Engineer: The starting design is a helical minibinder of 86 residues, and its target is an Rrf2 family transcriptional regulator from Corynebacterium.

Target: MQLNRATELGIRILMQLAALDDAASAAGVAPPRYTSSSIADDIGAPQTHVAKVVSKLAELGLVRSTRGRTGGVALTPEALLKPLGSLIRDLEGARLANYRVHDPCPFVPECALHAVLRGAADQFFTILDKTTVADIVPVSPAKAMPV

Starting design: GAEEEEKERMRYYYRWLLRHFARQLRHDYADLKRLEKEREEKRKKGEDKKEIEEIEEEIREVKKAIRFMRYLFLVYLRRFLEFERQ

A model of the two together, with the target as the first chain:
Amino acid sequence: MQLNRATELGIRILMQLAALDDAASAAGVAPPRYTSSSIADDIGAPQTHVAKVVSKLAELGLVRSTRGRTGGVALTPEALLKPLGSLIRDLEGARLANYRVHDPCPFVPECALHAVLRGAADQFFTILDKTTVADIVPVSPAKAMPV
Amino acid sequence: GAEEEEKERMRYYYRWLLRHFARQLRHDYADLKRLEKEREEKRKKGEDKKEIEEIEEEIREVKKAIRFMRYLFLVYLRRFLEFERQ
């Protein structure tokens, strides 16, 4: 199965913001401003595409975005608790609701193939929902040293 | 072994953080330079005092972000160098 590009980007943006917030917390500072430009450079994606995905993540309540020439992106507390399967479903949207074969032929409105595929898809998201965004974020190195 | 894999993962993590902090600083300094230029242009044209004050607020916020990001870069640079000595 292949996620669309916007979904993959959305997950990577959340992972990156969470890792940066964790690094700031480990150093004893409030998270500094993170711009969509620097995020785009790190990921290697066009800034306009990153901006669209950030807007979608904000709509979902997973980030907060400040408008303006110096605008920044910040993770919401809800984002870390978001189950991965739920996140993917939200980012795929209507496309995921159609994670089934095209309309059945006129003579077979429901068939065993479609039932098996739906069941497999359900299990796929059930497995992913056992993982949260927090679970896939890189962990800060051990803090044996003073700040 | 597992110890060497963990050390390589930690090295990658430190380098990733430092690279990001440096990139963010570059963007923030560019933002600051652009805002300072815009402020001077608005002063020269006699623009609305409220608009100039808004730009000065943006400049203060970018300067604060630069200060925090520089501190963060230095903290993790020191941690990385000490990690490399292990």
């Amino acid at each position: 199965m292949q996620l669309n590009r916007a979904t993959e980007l959305g997950i990577r943006i959340l992972m990156q913001l969470a890792a940066l917030d964790d690094a700031a917390s480990a150093a004893g500072v409030a998270p500094p401003r993170y711009t969509s430009s620097s995020i785009a450079d790190d990921i290697g994606a066009p800034q306009t595409h990153v901006a669209k995905v950030v807007s979608k993540l904000a709509e979902l309540g997973l980030v907060r975005s400040t408008r303006g020439r110096t605008g920044g992106v910040a993770l919401t507390p809800e984002a870390l608790l978001k189950p991965l399967g739920s996140l993917i479903r939200d980012l795929e949207g209507a496309r995921l609701a159609n994670y089934r074969v095209h309309d059945p032929c006129p003579f077979v409105p429901e068939c065993a193939l479609h039932a098996v595929l739906r069941g497999a898809a359900d299990q796929f998201f059930t497995i992913l929902d056992k993982t949260t965004v927090a679970d896939i974020v890189p962990v800060s190195p051990a803090k044996a040293m003073p700040v | 072994g597992a110890e060497e894999e963990e050390k390589e993962r930690m090295r990658y993590y430190y380098r990733w953080l430092l690279r990001h902090f440096a990139r963010q600083l570059r963007h923030d300094y560019a933002d600051l330079k652009r805002l300072e230029k815009e402020r001077e242009e608005k002063r020269k044209k006699g623009e609305d005092k409220k608009e100039i004050e808004e730009i000065e607020e943006e400049i203060r916020e970018v300067k604060k972000a630069i200060r925090f990001m520089r501190y963060l870069f230095l903290v993790y640079l020191r941690r990385f160098l000490e990690f490399e000595r292990q």

How does it sit?

Analyst: The complexes here are modeled, so structures and binding outcomes alike are predictions, not measurements. Binder helix 1 runs from target P141 past L20 to S38, D41 and D42. Helix 2 lies against target A23, V29, P32 and T70. Acidic binder residues pair with target R33 and R69. Each design mutates the template, our best so far.

Engineer: Binder E38, in helix 1, forms a salt bridge with target R69. Does E to M at position 38 gain or lose predicted affinity?

Analyst: It loses a great deal, and no reliable binding mode emerges. Methionine cannot pair with arginine, though that alone may not explain so large a drop.

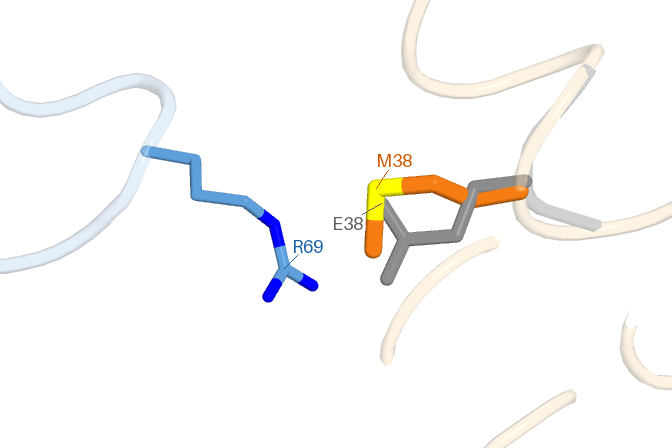
E to M at position 38 near target R69, overlaid on the template's pose, with the old side chain gray, the new orange and target residues blue. Each close-up shows one of several predicted models, with close polar atoms joined by dashes; the text counts only contacts that most of the models share.

Engineer: Binder H27 rests on target S37 and S38 and hydrogen-bonds to D41. Does H to N at position 27 outperform the template?

Analyst: No, it is predicted to underperform, and its placement is uncertain. Asparagine may be too short to replace the ring's contacts.

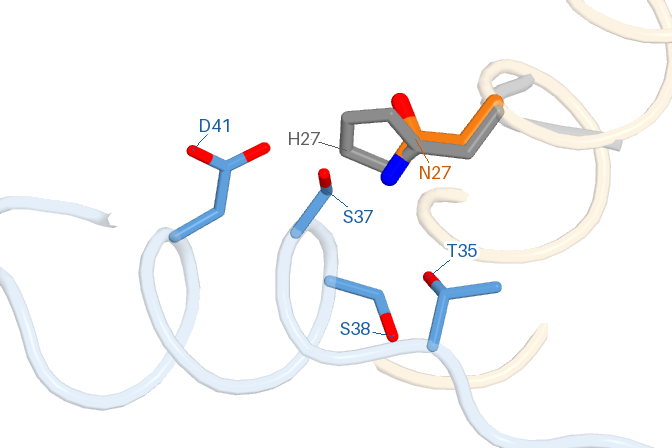
H to N at position 27, overlaid on the template's pose, with target S37, S38 and D41.

Engineer: Binder A65, in helix 2, grazes target R33. After A to L at position 65, how well does it bind?

Analyst: Far less well, the prediction says, with no dependable arrangement. There may be too little room for leucine.

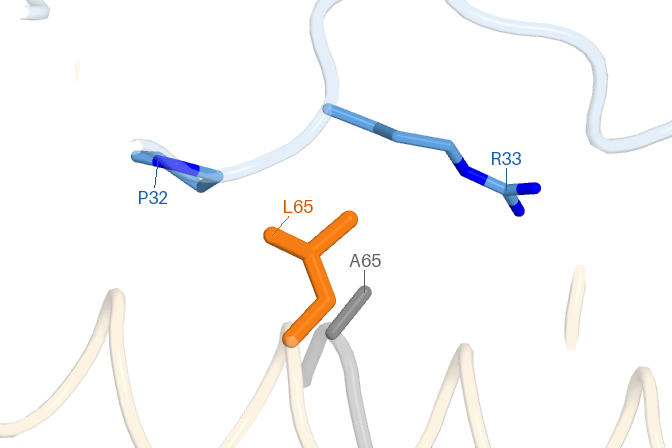
A to L at position 65, with target P32 and R33.

Engineer: Binder Y76 lies against target A23 and hydrogen-bonds to its backbone, while E82 has no lasting contact. What do Y to V at position 76 and E to F at position 82 do to affinity?

Analyst: Predicted affinity falls sharply, and the complex is unresolved. Valine lacks tyrosine's reach and hydroxyl, but either mutation could be responsible.

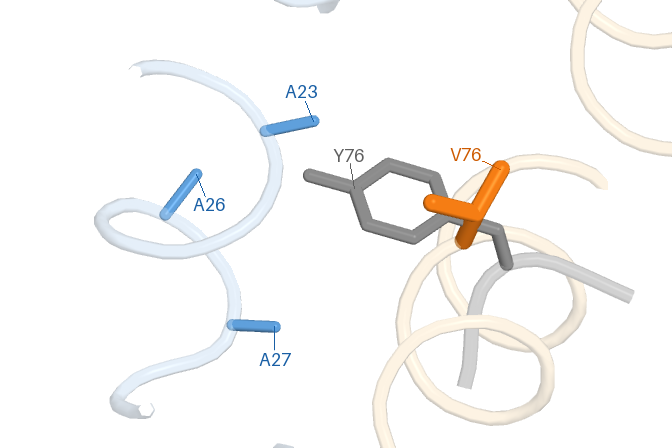
Y to V at position 76, overlaid on the template's pose, with target A23, A26 and A27.

Engineer: Binder Q24 hydrogen-bonds to target T35 and S38. Does Q to Y at position 24, again with Y to V at position 76, beat the template?

Analyst: No, it is predicted to fall far short, with no trustworthy placement. Tyrosine may disrupt the hydrogen bonds at 24. The shared valine is also suspect, but is never tested alone.

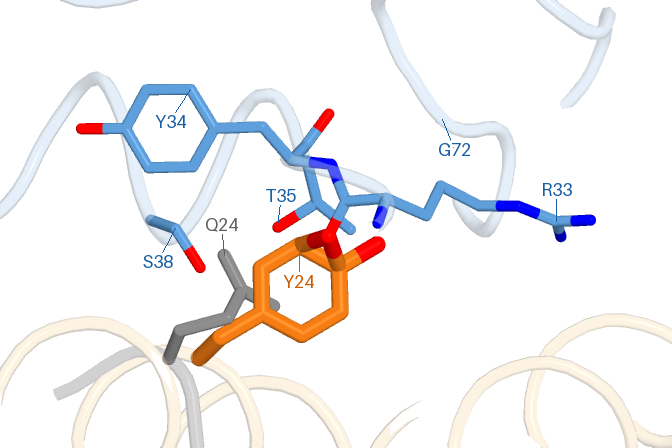
Q to Y at position 24, with target R33, T35 and S38.

Engineer: Binder R26 only brushes target D41. How is binding after R to L at position 26?

Analyst: Probably much weaker, with no clear modeled fit. So faint a contact doesn't explain that, though positive charge near D41 may matter.

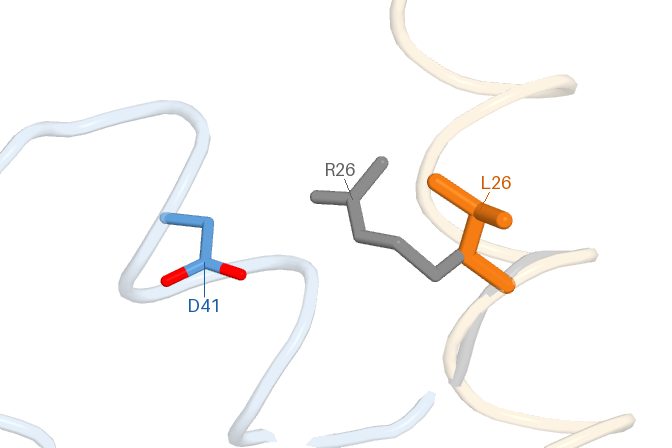
R to L at position 26, overlaid on the template's pose, with target D41.

Engineer: Binder F68, in helix 2, skims target P32. Does F to S at position 68 raise or lower affinity?

Analyst: It raises predicted affinity and becomes the template. Serine lightly touches target A30 and P32, while binder A65 settles against R33 and M69 leaves Y34. Removing the ring may let the helix sit better against this loop.

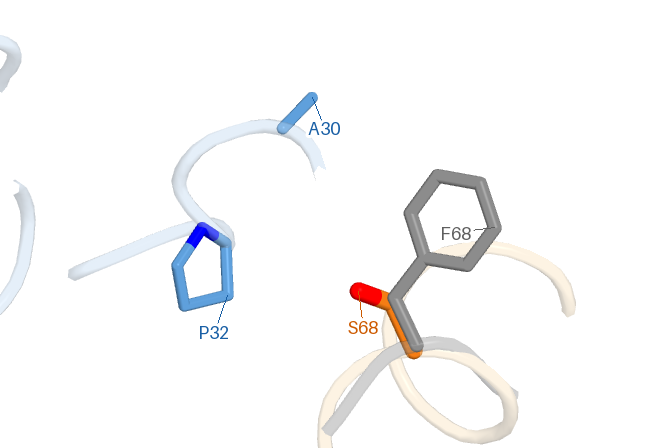
F to S at position 68, with target A30 and P32.

Engineer: Binder L72 nestles against target A24, V29 and P32. Does L to Y at position 72 improve on the template?

Analyst: No, predicted binding is far worse, and the orientation is in doubt. This nonpolar niche probably cannot take a longer ring with a hydroxyl.

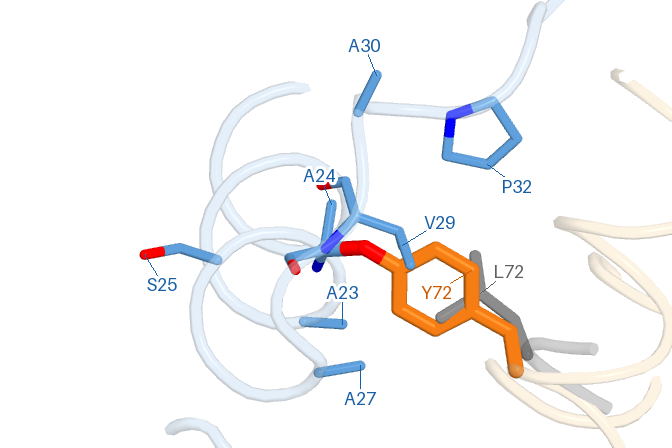
L to Y at position 72, with target A24, V29 and P32.

Engineer: Binder H20 contacts target L20 and Y34 and hydrogen-bonds to D42. How does it bind after H to T at position 20?

Analyst: Better, by prediction, and this becomes the template. Threonine keeps only the Y34 contact, but binder Q24 gains contacts with target T35 and S38. A smaller side chain may let helix 1 sit closer.

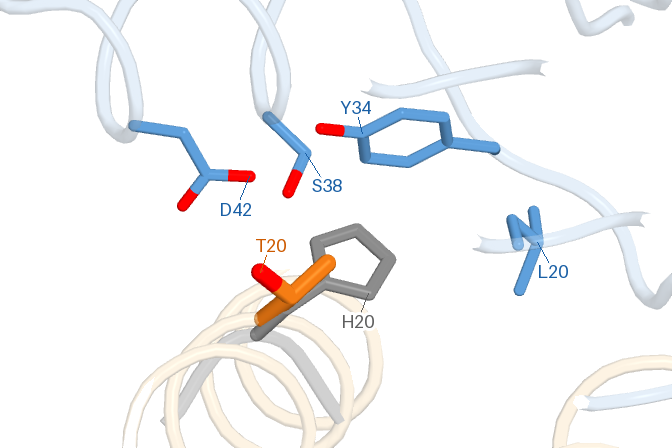
H to T at position 20, with target L20, Y34 and D42.

Engineer: Binder D31 forms a salt bridge with target R33. Does D to L at position 31 gain or lose affinity?

Analyst: Neither, as modeled, so the template stays. Leucine leans on target R69 instead, and binder Q24 loses its contacts with S38. New packing may offset the losses.

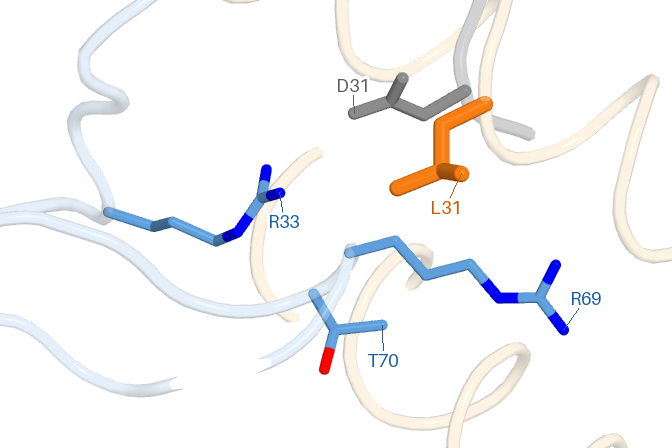
D to L at position 31, with target R33 and R69.

Engineer: Binder E61, in helix 2, has no consistent target contact. Does E to V at position 61 outperform the template?

Analyst: No, predicted performance is on par, and the mutation isn't kept. Valine meets target T70 and binder L35 reaches R69, but packing at this edge apparently adds little.

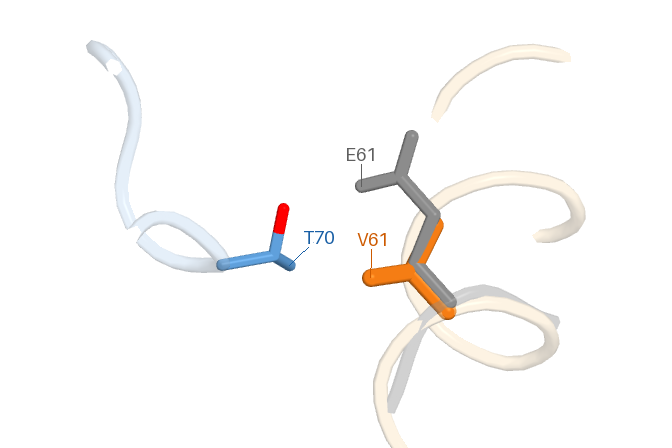
E to V at position 61, with target T70.

Engineer: Binder E6 makes no regular contact, and E38 still pairs with target R69. How is binding after E to L at position 6 and E to R at position 38?

Analyst: Probably about the same, so neither is kept. Leucine covers target P141 and M145, while arginine finds no stable partner. The effects may cancel, but the salt bridge is evidently dispensable here, leaving methionine's large drop unexplained.

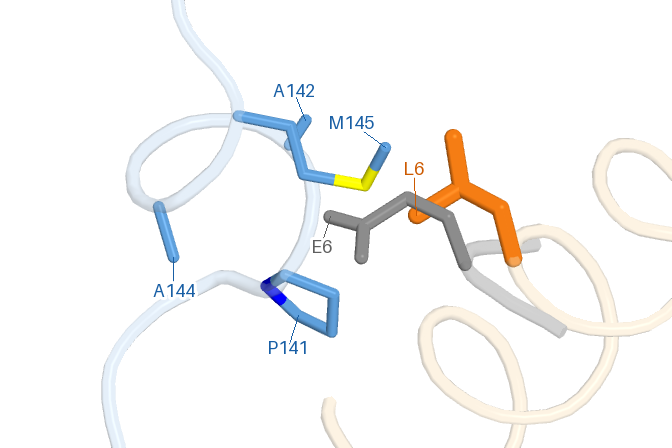
E to L at position 6, with target P141 and M145.

Engineer: Binder M69 rests on target P32, and E61 remains free. What happens to affinity with E to R at position 61 and M to E at position 69?

Analyst: It is predicted to drop. Arginine hydrogen-bonds to target T70, and glutamate still meets P32. A charge against nonpolar proline may be costly, though neither mutation is isolated.

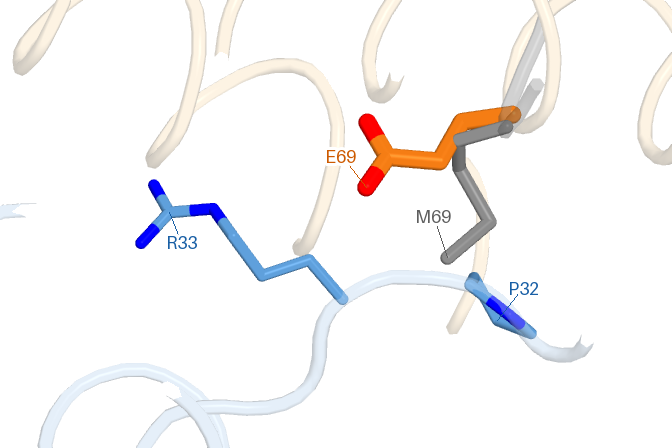
M to E at position 69, with target P32 and R33.

Engineer: Binder Y13 lies along target P138 to P141, hydrogen-bonding to the S140 backbone, and R79 bonds to the A26 backbone. Do Y to H at position 13 and R to W at position 79 beat the template?

Analyst: Yes, the pair is predicted to bind better and becomes the template. Histidine bonds to the target V139 backbone instead, and tryptophan covers A26, A27 and A142. Binder R23 also gains a salt bridge with D41. A broad ring plausibly suits those alanines, but the credit cannot be divided.

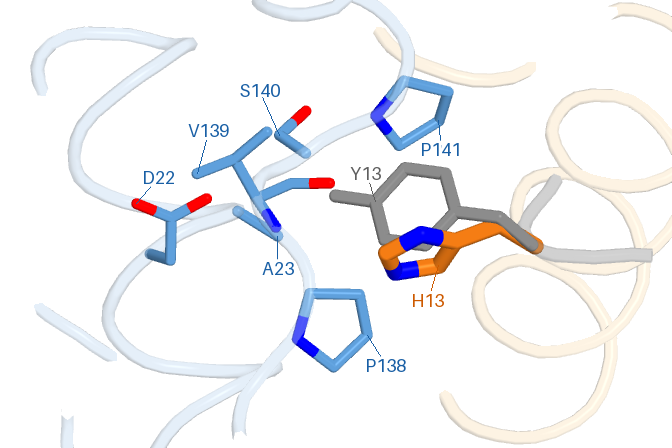
Y to H at position 13, with target P138, V139, S140 and P141.

Engineer: Binder A65 now sits against target R33, with E61 still free. How is binding after E to I at position 61 and A to S at position 65?

Analyst: Probably weaker. Isoleucine just grazes target T70 and serine stays on R33, while binder H27 loses a hydrogen bond to S37 and L72 shifts from A24 to V29. Valine's earlier neutrality at 61 hints at serine as the cause, without proving it.

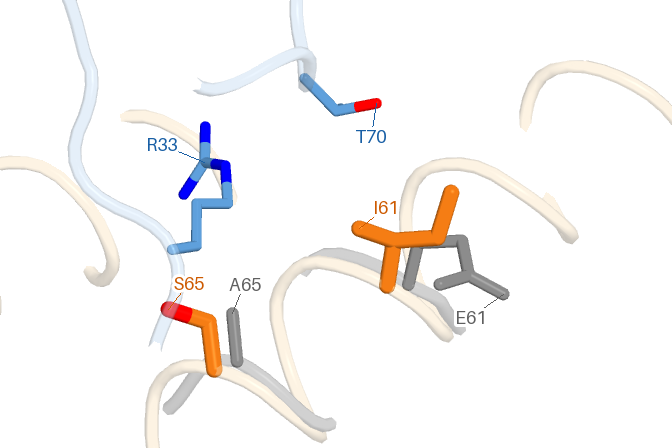
E to I at position 61 and A to S at position 65, with target R33 and T70.

Engineer: Binder R23 forms salt bridges with target D41 and D42. Does R to E at position 23 gain or lose affinity?

Analyst: It loses predicted affinity. Glutamate only brushes target S38, D41 and D42, and the aspartates probably repel it.

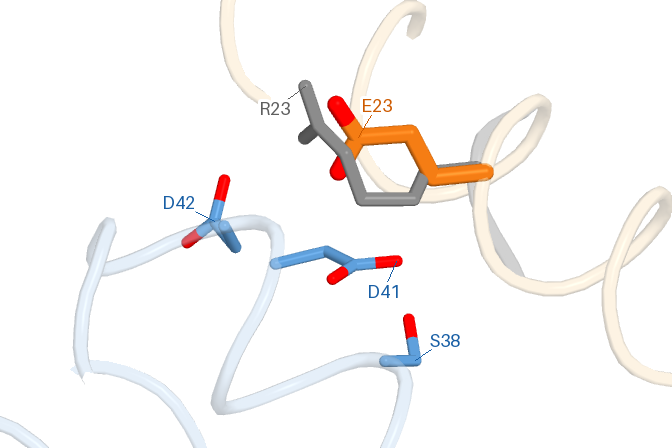
R to E at position 23, with target S38, D41 and D42.

Engineer: Which design comes out best?

Analyst: The one carrying F to S at position 68, H to T at position 20, Y to H at position 13 and R to W at position 79. Its interface is confidently modeled, and it is predicted to bind far better than the start.

Final design: GAEEEEKERMRYHYRWLLRTFARQLRHDYADLKRLEKEREEKRKKGEDKKEIEEIEEEIREVKKAIRSMRYLFLVYLRWFLEFERQ

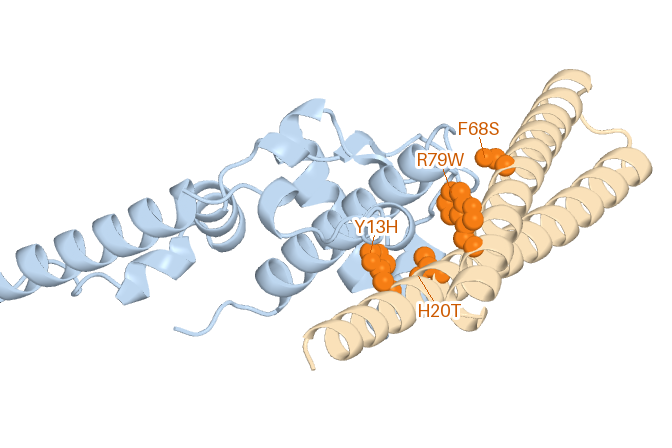
The whole final complex, with the target pale blue, the binder pale orange and side chains that differ from the start as orange spheres.

Engineer: What does this target want from a binder?

Analyst: On binder helix 1, the predictions favor arginine at 23 and histidine at 27 facing the target's D41 region, arginine retained at 26, and compact threonine at 20. Glutamine at 24 supplies hydrogen bonds to target T35. On helix 2, they favor small residues at 65 and 68 and leucine at 72 along the target's V29 to R33 loop. Methionine at 69 and tyrosine at 76 look worth keeping, and histidine at 13 with tryptophan at 79 is favored as a pair, though all that evidence comes from combined mutations.

They disfavor negative charge at 23, methionine at 38, and added bulk at 65 or 72. Extra nonpolar contacts near target R69 and T70 bring no predicted gain.